Antibody substitutions against a TlpA family protein disulfide reductase

An arginine directly after the paired cysteines is the most distinctive residue of this site. The target is a TlpA family protein disulfide reductase from Micrococcales, and the binder is an antibody Fv. Every structure and binding effect described here is computed, and none is measured.

Target: MTTDHPGKVVVVNVWASWCGPCRKEAPDLAAASRDTAKTARFVGLNIRDDREAAQAFTRAFKTPYPSIFDPEGKQLVKFSGQLSTTAIPTTLVIDRAGRSAARITGPVDRDTLAALITDTANGK

Starting binder: VH: QVQLVQSGAEVKKPGASVKVSCKASGYTFTDYVIHWVRQAPGQGLEWMGETIMKYDFKTYNEKFKGKATMTRDTSTSTAYMELSSLRSEDTAVYYCTIEYMDEYPMQYWGQGTLVTVSS VL: DIVMTQTPLSLSVTPGQPASISCRSSQSLVDANGISGLEWYLQKPGQSPKLLIYKASNRASGVPDRFSGSGSGTGFTLKISRVEAEDVGVYYCFQRGGPQKTFGGGTKLEIK

Co-folded model of the target and the binder:
């Protein structure tokens, strides 16, 4: 993931289409992604879900970034225990050097996430 | 007070279609999820699918894909379920029920619509 | 898909006596906040279902305190401390821990 977007903050969002808090945060994530498009790249990890339900979710909520379909959570191992199949939603912020800078368990809001991304991009 | 009023009972022949309506009143519609639940005679409850009305996000129970089509009209606060290619096994009471999107419980239920399919 | 196994299939209870109904899921229903997506419903004869318990243990508005829910993860229990005549009906558990939501098979409660 981080090697796909060198020099940007990477935001990983673990989500499922049936998850109430994931549904609540989806508009805020979309907005934060657009707010920070110059400095950050978002990618979703869709877990514990059906592919058709996940695709319908991204269309309905107009999610502006791609997701990896990972129903069994196999890709979570790449994050050295920072992400869990039972912790949805979770948002992981990875700095420009590929280090984990922040982890938020539970729903995020647009302005708080955008500020965190900006701080991370500036080395804070 | 939130109320859900469903369309009246239907009697259909095999192969026909039916469209059940569910009109919601007594609330400001933005963040509701409408679920459809069926109950065949003498049987338990069976979840059929859900729609987030604001976003038109739909999830169907796999058993009913190709059988059921959920639609909605947010201007009239009405949800619809259409059942196609009816068979005798589709005879059931069909309920609509509402939950708040950021809360989980299905608090308000329609009265149910009996659909009878007989040859 | 998450399978819900509900026991017993029926209960016949003397008024004033306790009742207990079990529901087990094939997978954990726990979310990020440690909350289990498990609900209990009562369908009285001739009526639409009514919500009793949500998030495994929270009573819905207007539900008497003789009803309590407990459990987490995969095992859940609905208890009625003292059964009354109005409690007759079929009890269903319901899970929302995945994209395919399911009811348990139901437990019929009758008065002896």
């Amino acid at each position: 993931m981080t090697t796909d977007h060198p020099g940007k903050v990477v935001v990983v969002n673990v989500w499922a289409s049936w998850c109430g808090p994931c549904r609540k945060e989806a508009p805020d994530l979309a907005a934060a992604s657009r707010d920070t498009a110059k400095t950050a790249r978002f990618v979703g990890l869709n877990i514990r879900d059906d592919r058709e339900a996940a695709q319908a979710f991204t269309r309905a909520f107009k999610t502006p970034y791609p997701s990896i379909f990972d129903p069994e959570g196999k890709q979570l191992v790449k994050f050295s225990g920072q992400l869990s199949t039972t912790a949805i939603p979770t948002t992981l912020v990875i700095d420009r050097a590929g280090r984990s800078a922040a982890r938020i368990t539970g729903p995020v809001d647009r302005d708080t996430l955008a500020a965190l991304i900006t701080d991370t991009a500036n080395g804070k | 007070q939130v109320q859900l009023v469903q369309s009246g009972a239907e009697v259909k022949k095999p192969g026909a279609s039916v469209k059940v309506s569910c009109k919601a009143s007594g609330y400001t519609f933005t963040d509701y999820v409408i679920h459809w639940v069926r109950q065949a005679p003498g049987q338990g409850l069976e979840w059929m699918g859900e729609t987030i009305m604001k976003y038109d996000f739909k999830t169907y129970n796999e058993k009913f894909k190709g059988k059921a089509t959920m639609t909605r009209d947010t201007s009239t606060s009405t949800a619809y379920m259409e059942l196609s290619s009816l068979r005798s096994e589709d005879t059931a009471v069909y309920y609509c029920t509402i939950e708040y999107m950021d809360e989980y419980p299905m608090q308000y239920w329609g009265q149910g619509t009996l659909v009878t399919v007989s040859s | 898909d998450i399978v819900m196994t509900q026991t017993p299939l029926s209960l016949s209870v003397t008024p004033g006596q306790p009742a207990s109904i079990s529901c087990r899921s094939s997978q954990s229903l726990v979310d990020a906040n440690g909350i289990s997506g498990l609900e209990w419903y009562l369908q009285k004869p001739g009526q639409s279902p009514k919500l009793l318990i949500y998030k495994a243990s929270n009573r819905a508005s207007g539900v008497p305190d003789r009803f309590s829910g407990s459990g987490s993860g995969t095992g859940f229990t609905l208890k009625i401390s003292r059964v009354e005549a109005e409690d007759v009906g079929v009890y269903y558990c319901f899970q929302r821990g995945g994209p395919q939501k399911t009811f348990g098979g139901g437990t019929k409660l009758e008065i002896k």

Numbering is sequential along each chain. The arginine is target R23, which starts out paired with heavy E50 and flanked by heavy I52 and M101. Heavy CDR-H2 lies against the target helix bearing A56, F57, A60 and F61, while the light chain meets the loops around target W18, D50 and T86. Each trial modifies the parent, the best design so far.

Trial 1. The substitutions are heavy Y55R + T59M with light A32M, and the resulting binder is predicted to be far looser than the parent. No reliable pose emerges. In the parent, heavy Y55 covers target A60 and F61, and light A32 sits against target A87 and I88. A charge on the first, nonpolar patch or extra bulk at the second could be responsible.

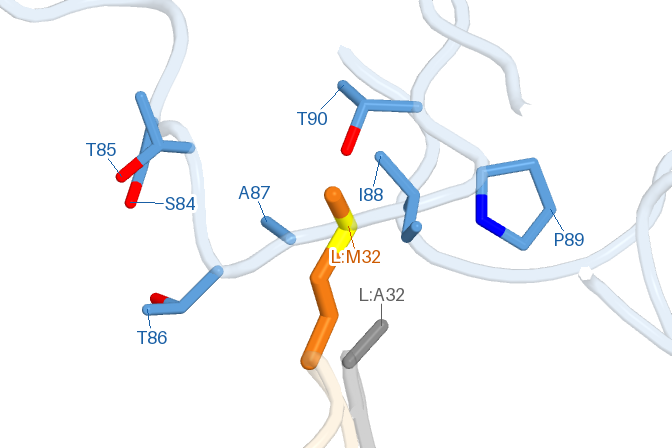
Light A32M laid onto the parent's pose near target T86, A87 and I88, with the old side chain gray, the new one orange and the target blue. Only one of the repeated predictions is pictured each time, with dashes for its possible hydrogen bonds; the description keeps to bonds found in a majority of the models.

Trial 2. For heavy E50Y + Y55S + Y104H with light K101L, the computed call is far worse. Heavy Y50 reduces the salt bridge with target R23 to a hydrogen bond, S55 meets target A60 and F61 with a much smaller side chain, and H104 loses a faint contact with target G20 and P21. Heavy E99 picks up a salt bridge to R23, but although light L101 removes one positive charge near it, light R96 brings another.

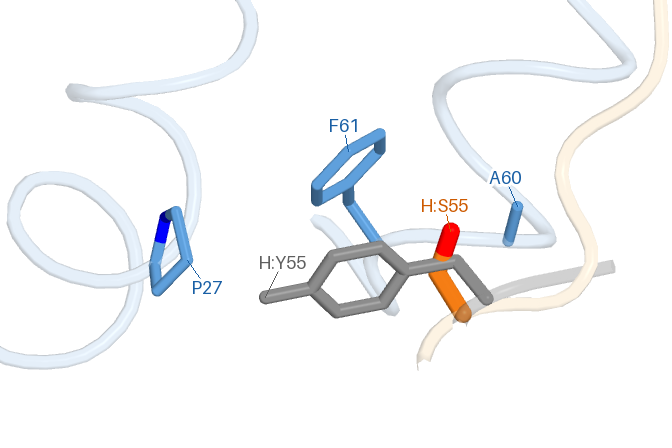
Heavy Y55S beside target P27, A60 and F61.

Trial 3. Taken as a whole, the heavy Y55G + T59L, light V30Y + P99W variant is expected to bind less tightly than the parent. Glycine gives up the ring's packing and only grazes target A60, a plausible cost. Light W99 reaches the same target residues as proline (W18, D49 and D50), while heavy L59 and light Y30 make only glancing contacts. Light A32 also loses its backbone hydrogen bond to target T86.

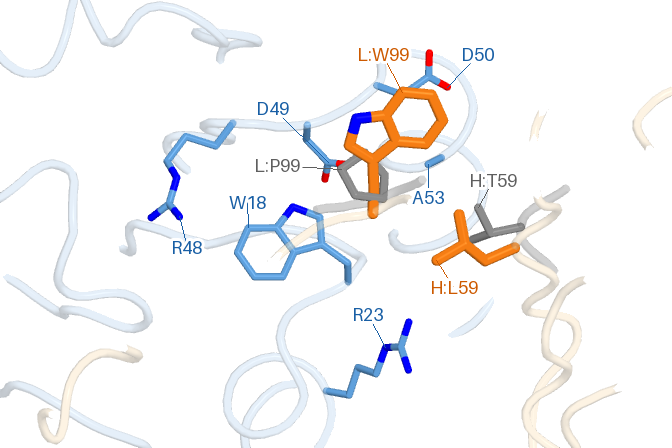
Light P99W and heavy T59L near target W18, R23, D49, D50 and A53.

Trial 4. Here heavy E50D + F57R with light V30A + R96E is evaluated, giving a far looser predicted binder. The model cannot place it with confidence. Aspartate shortens the acid that reaches target R23, and arginine replaces a ring nestled among target S17, A56, F57, A60 and F61. Both seem likelier causes than the light substitutions, whose original residues scarcely meet the target.

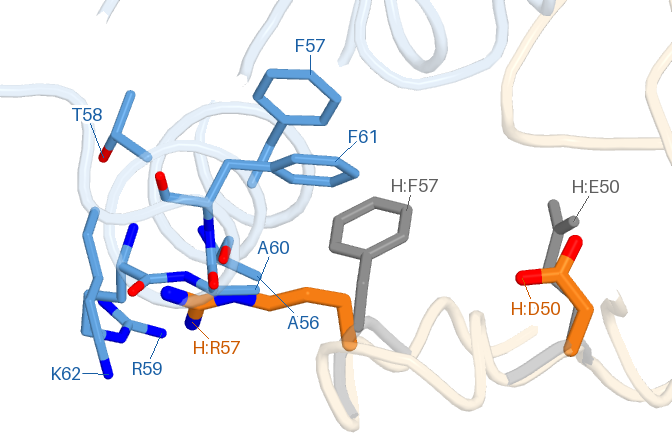
Heavy F57R + E50D laid onto the parent's pose near target A56, F57, A60 and F61.

Trial 5. On heavy I52W + F57A + T59I + D102V, the predicted verdict is far worse. Heavy A57 retains only target A56 from the ring's broad contact, and heavy M101 leaves target R23. Heavy W52 spreads onto target F57 and A60, I59 reaches target A53, and V102 packs against target K24. These gains apparently cannot replace the lost packing, though they may carry costs of their own.

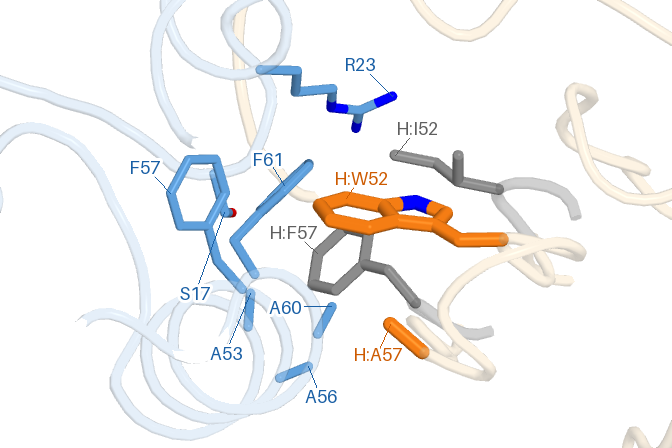
Heavy F57A + I52W against target R23, A56, F57, A60 and F61.

Trial 6. The variant with heavy F29S and light A32E + G98S + P99R is expected to bind more tightly, and becomes the parent. Light R99 keeps target W18 and D50, placing a positive charge by an acidic loop, and light G97 gains a backbone hydrogen bond to target R48. Heavy E62 no longer lies near the like charges of target D50 and E52. These changes may outweigh light E32's loosened hold on the target T86 loop and the lost salt bridge from heavy K65 to target E52. Heavy S29 makes no steady contact, and light S98 just brushes target W18.

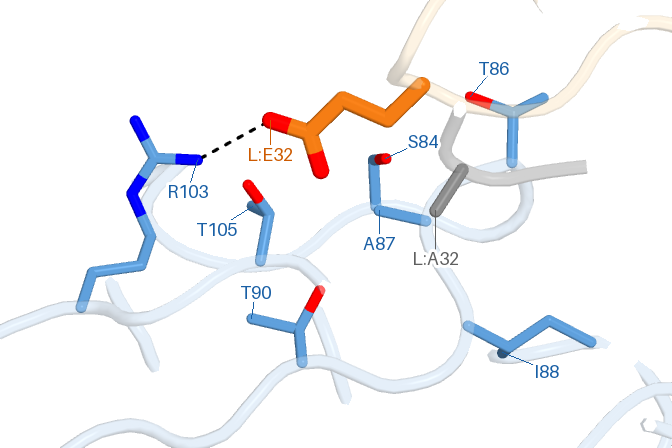
Light A32E beside target T86, A87 and I88.

Trial 7. Next is heavy M101I with light V30D + S36N, which yields a tighter modelled binder and is carried forward. Heavy I101 packs against target R23 as methionine does, and neighbouring heavy D102 now rests on target K24. The stiffer, branched side chain may help settle CDR-H3, but its effect is not isolated. Light D30 stays marginal at target T86, and light N36 has no steady partner.

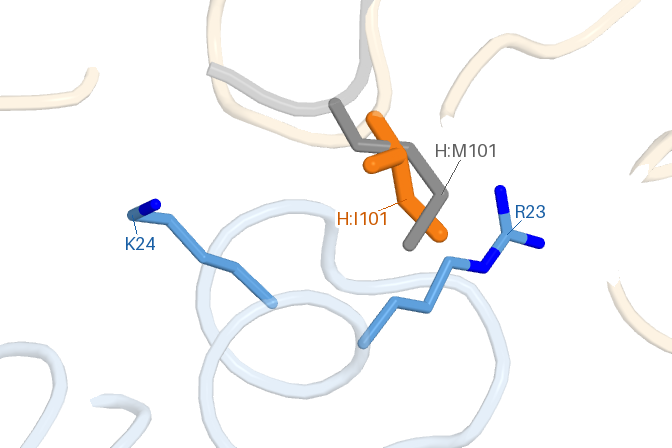
Heavy M101I beside target R23 and K24.

Trial 8. For heavy I52F + K54E + Y100L, the computed call is far worse. Heavy F52 keeps isoleucine's contacts with target R23 and F61, and the other two positions have no steady contact before or after. The contacts do not explain the drop; altered charge or loop support might.

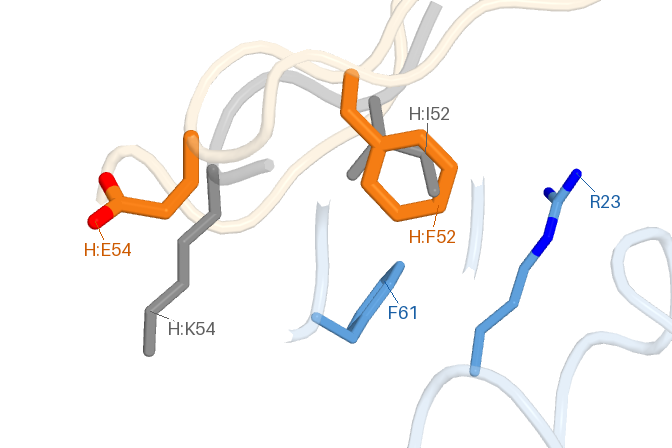
Heavy I52F + K54E with target R23 and F61.

Trial 9. Taken together, heavy I52F + M106L and light N33Q are predicted to weaken binding. Light N33, in CDR-L1, packs against target A87 and T105 and hydrogen bonds to the backbone of target I88 and P89. The longer glutamine keeps only the T105 packing here. Heavy F52 holds the same partners as isoleucine, and heavy L106 stays off the target, so any effect it has is presumably indirect.

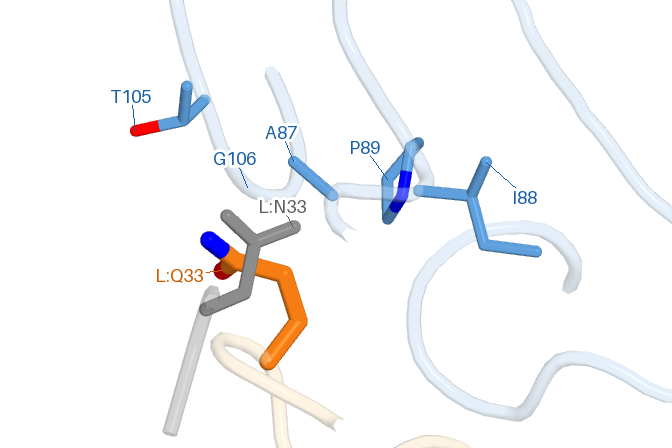
Light N33Q near target A87, I88, P89 and T105.

Trial 10. The design under evaluation is heavy V33L + F57M with light N33T, and it is modelled as a far looser binder. Short, branched light T33 keeps target T105 but makes no backbone hydrogen bonds. Flexible heavy M57 holds target S17 and F57 while losing A56, and heavy L33 still only skims target R23. Heavy I52 also leaves target F61 and light R99 leaves target D50, suggesting a weaker fit across both chains.

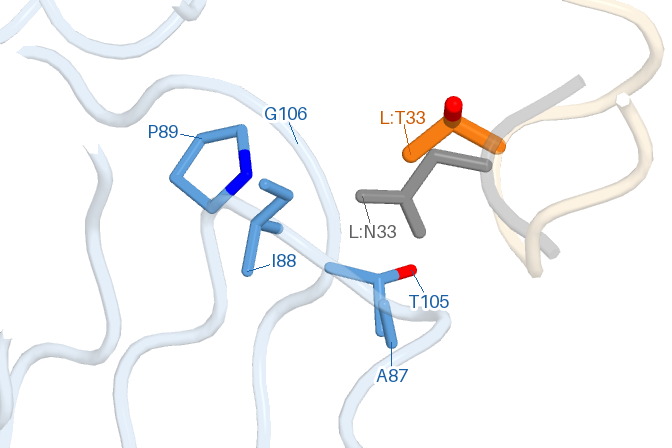
Light N33T near target A87, I88, P89 and T105.

Trial 11. On heavy I52D + D56V with light G97M, the predicted verdict is far worse. Heavy D52 forms a salt bridge with target R23 but abandons target F61, and heavy E50 loses its own bridge. Heavy Y55 shifts from target A60 toward R23 and K24, and heavy V56 loses a faint touch on A60. Light M97 keeps the backbone bond to target R48. The added acid seems to exchange one ion pair for another at the expense of nonpolar packing.

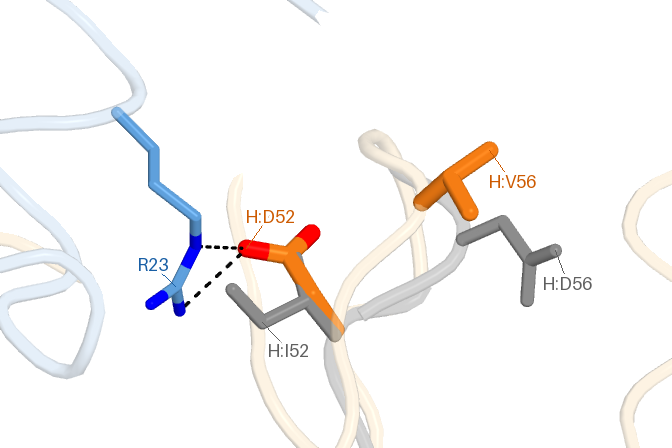
Heavy I52D + D56V near target R23, with the old binder laid onto the new pose.

Trial 12. As a set, light D31E + I35A + R96N is expected to bind about as tightly as the parent, which is retained. The longer acid at light 31 reaches target R48 for a salt bridge and packs against target T86. Light A35 loses target P21, and N96 loses a slight contact with target W18. Gain and loss may cancel.

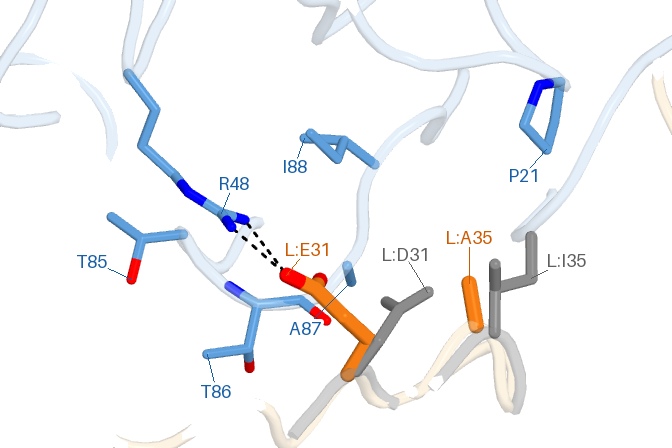
Light D31E + I35A near target P21, R48 and T86.

Trial 13. Heavy Y55I with light D31V + N33Y is evaluated, and the predicted binder is far looser. Light Y33 moves onto target P21, G106 and P107, giving up the amide's backbone hydrogen bonds. Heavy I55 still meets target A60 and F61, though without a flat ring, and light V31 remains peripheral. Either the lost bonds or the lost ring could matter.

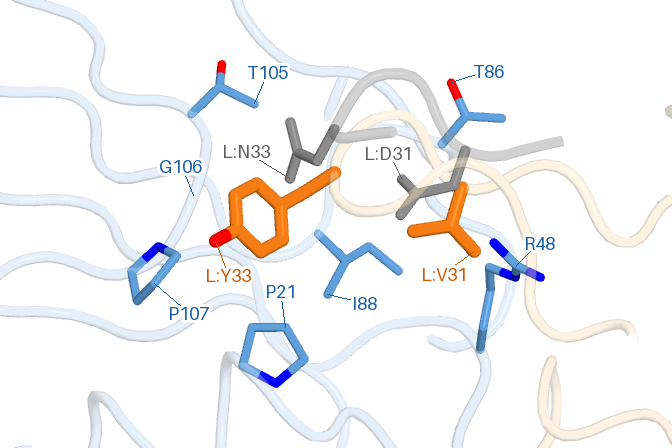
Light N33Y + D31V near target P21, R48, I88, G106 and P107.

Trial 14. For heavy I52F + P105A with light N33Q, the computed call is better, making this the new parent. Light Q33 trades asparagine's contacts for a hydrogen bond to the target T105 backbone, and heavy F52 keeps target R23 and F61. Heavy Y104 now packs against target G20 and P21, and light N36 against target W18. The only difference from trial 9 is heavy P105A in place of M106L. Neither position has a steady target contact, so removing the proline may let CDR-H3 settle closer, restoring the methionine may help, or both.

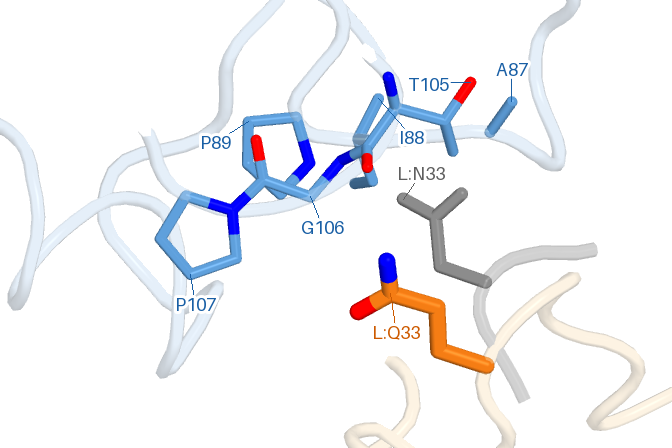
Light N33Q near target I88, P89, T105 and G106.

The trial 14 design is the best overall, with a confidently modelled interface and far better predicted binding than the start. It carries heavy F29S + I52F + M101I + P105A and light V30D + A32E + N33Q + S36N + G98S + P99R.

Final binder: VH: QVQLVQSGAEVKKPGASVKVSCKASGYTSTDYVIHWVRQAPGQGLEWMGETFMKYDFKTYNEKFKGKATMTRDTSTSTAYMELSSLRSEDTAVYYCTIEYIDEYAMQYWGQGTLVTVSS VL: DIVMTQTPLSLSVTPGQPASISCRSSQSLDDEQGINGLEWYLQKPGQSPKLLIYKASNRASGVPDRFSGSGSGTGFTLKISRVEAEDVGVYYCFQRGSRQKTFGGGTKLEIK

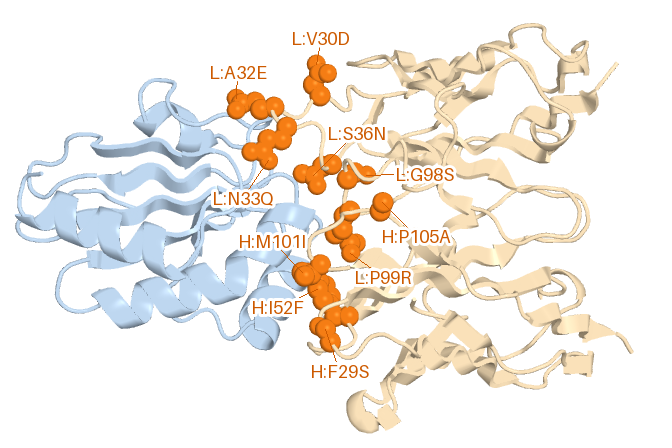
The final complex, target pale blue and binder pale orange, with side chains that differ from the start as orange spheres.

The predictions favor a glutamate at heavy 50 for target R23, with hydrophobic side chains at heavy 52 and 101 alongside it. They favor aromatic rings at heavy 55 and 57 against the target helix from A56 to F61, and heavy Y104 and light I35 over target P21. On the light chain, they favor an amide at 33 that can bond to target backbone, N36 by target W18 to G20, R99 by target W18 and D50, and backbone bonds from 32 and 97 to target T86 and R48. They disfavor shrinking or charging the CDR-H2 rings, replacing heavy E50, adding an acid at heavy 52, and putting threonine or tyrosine at light 33. Because every trial combines substitutions, these preferences are inferred from groups of changes.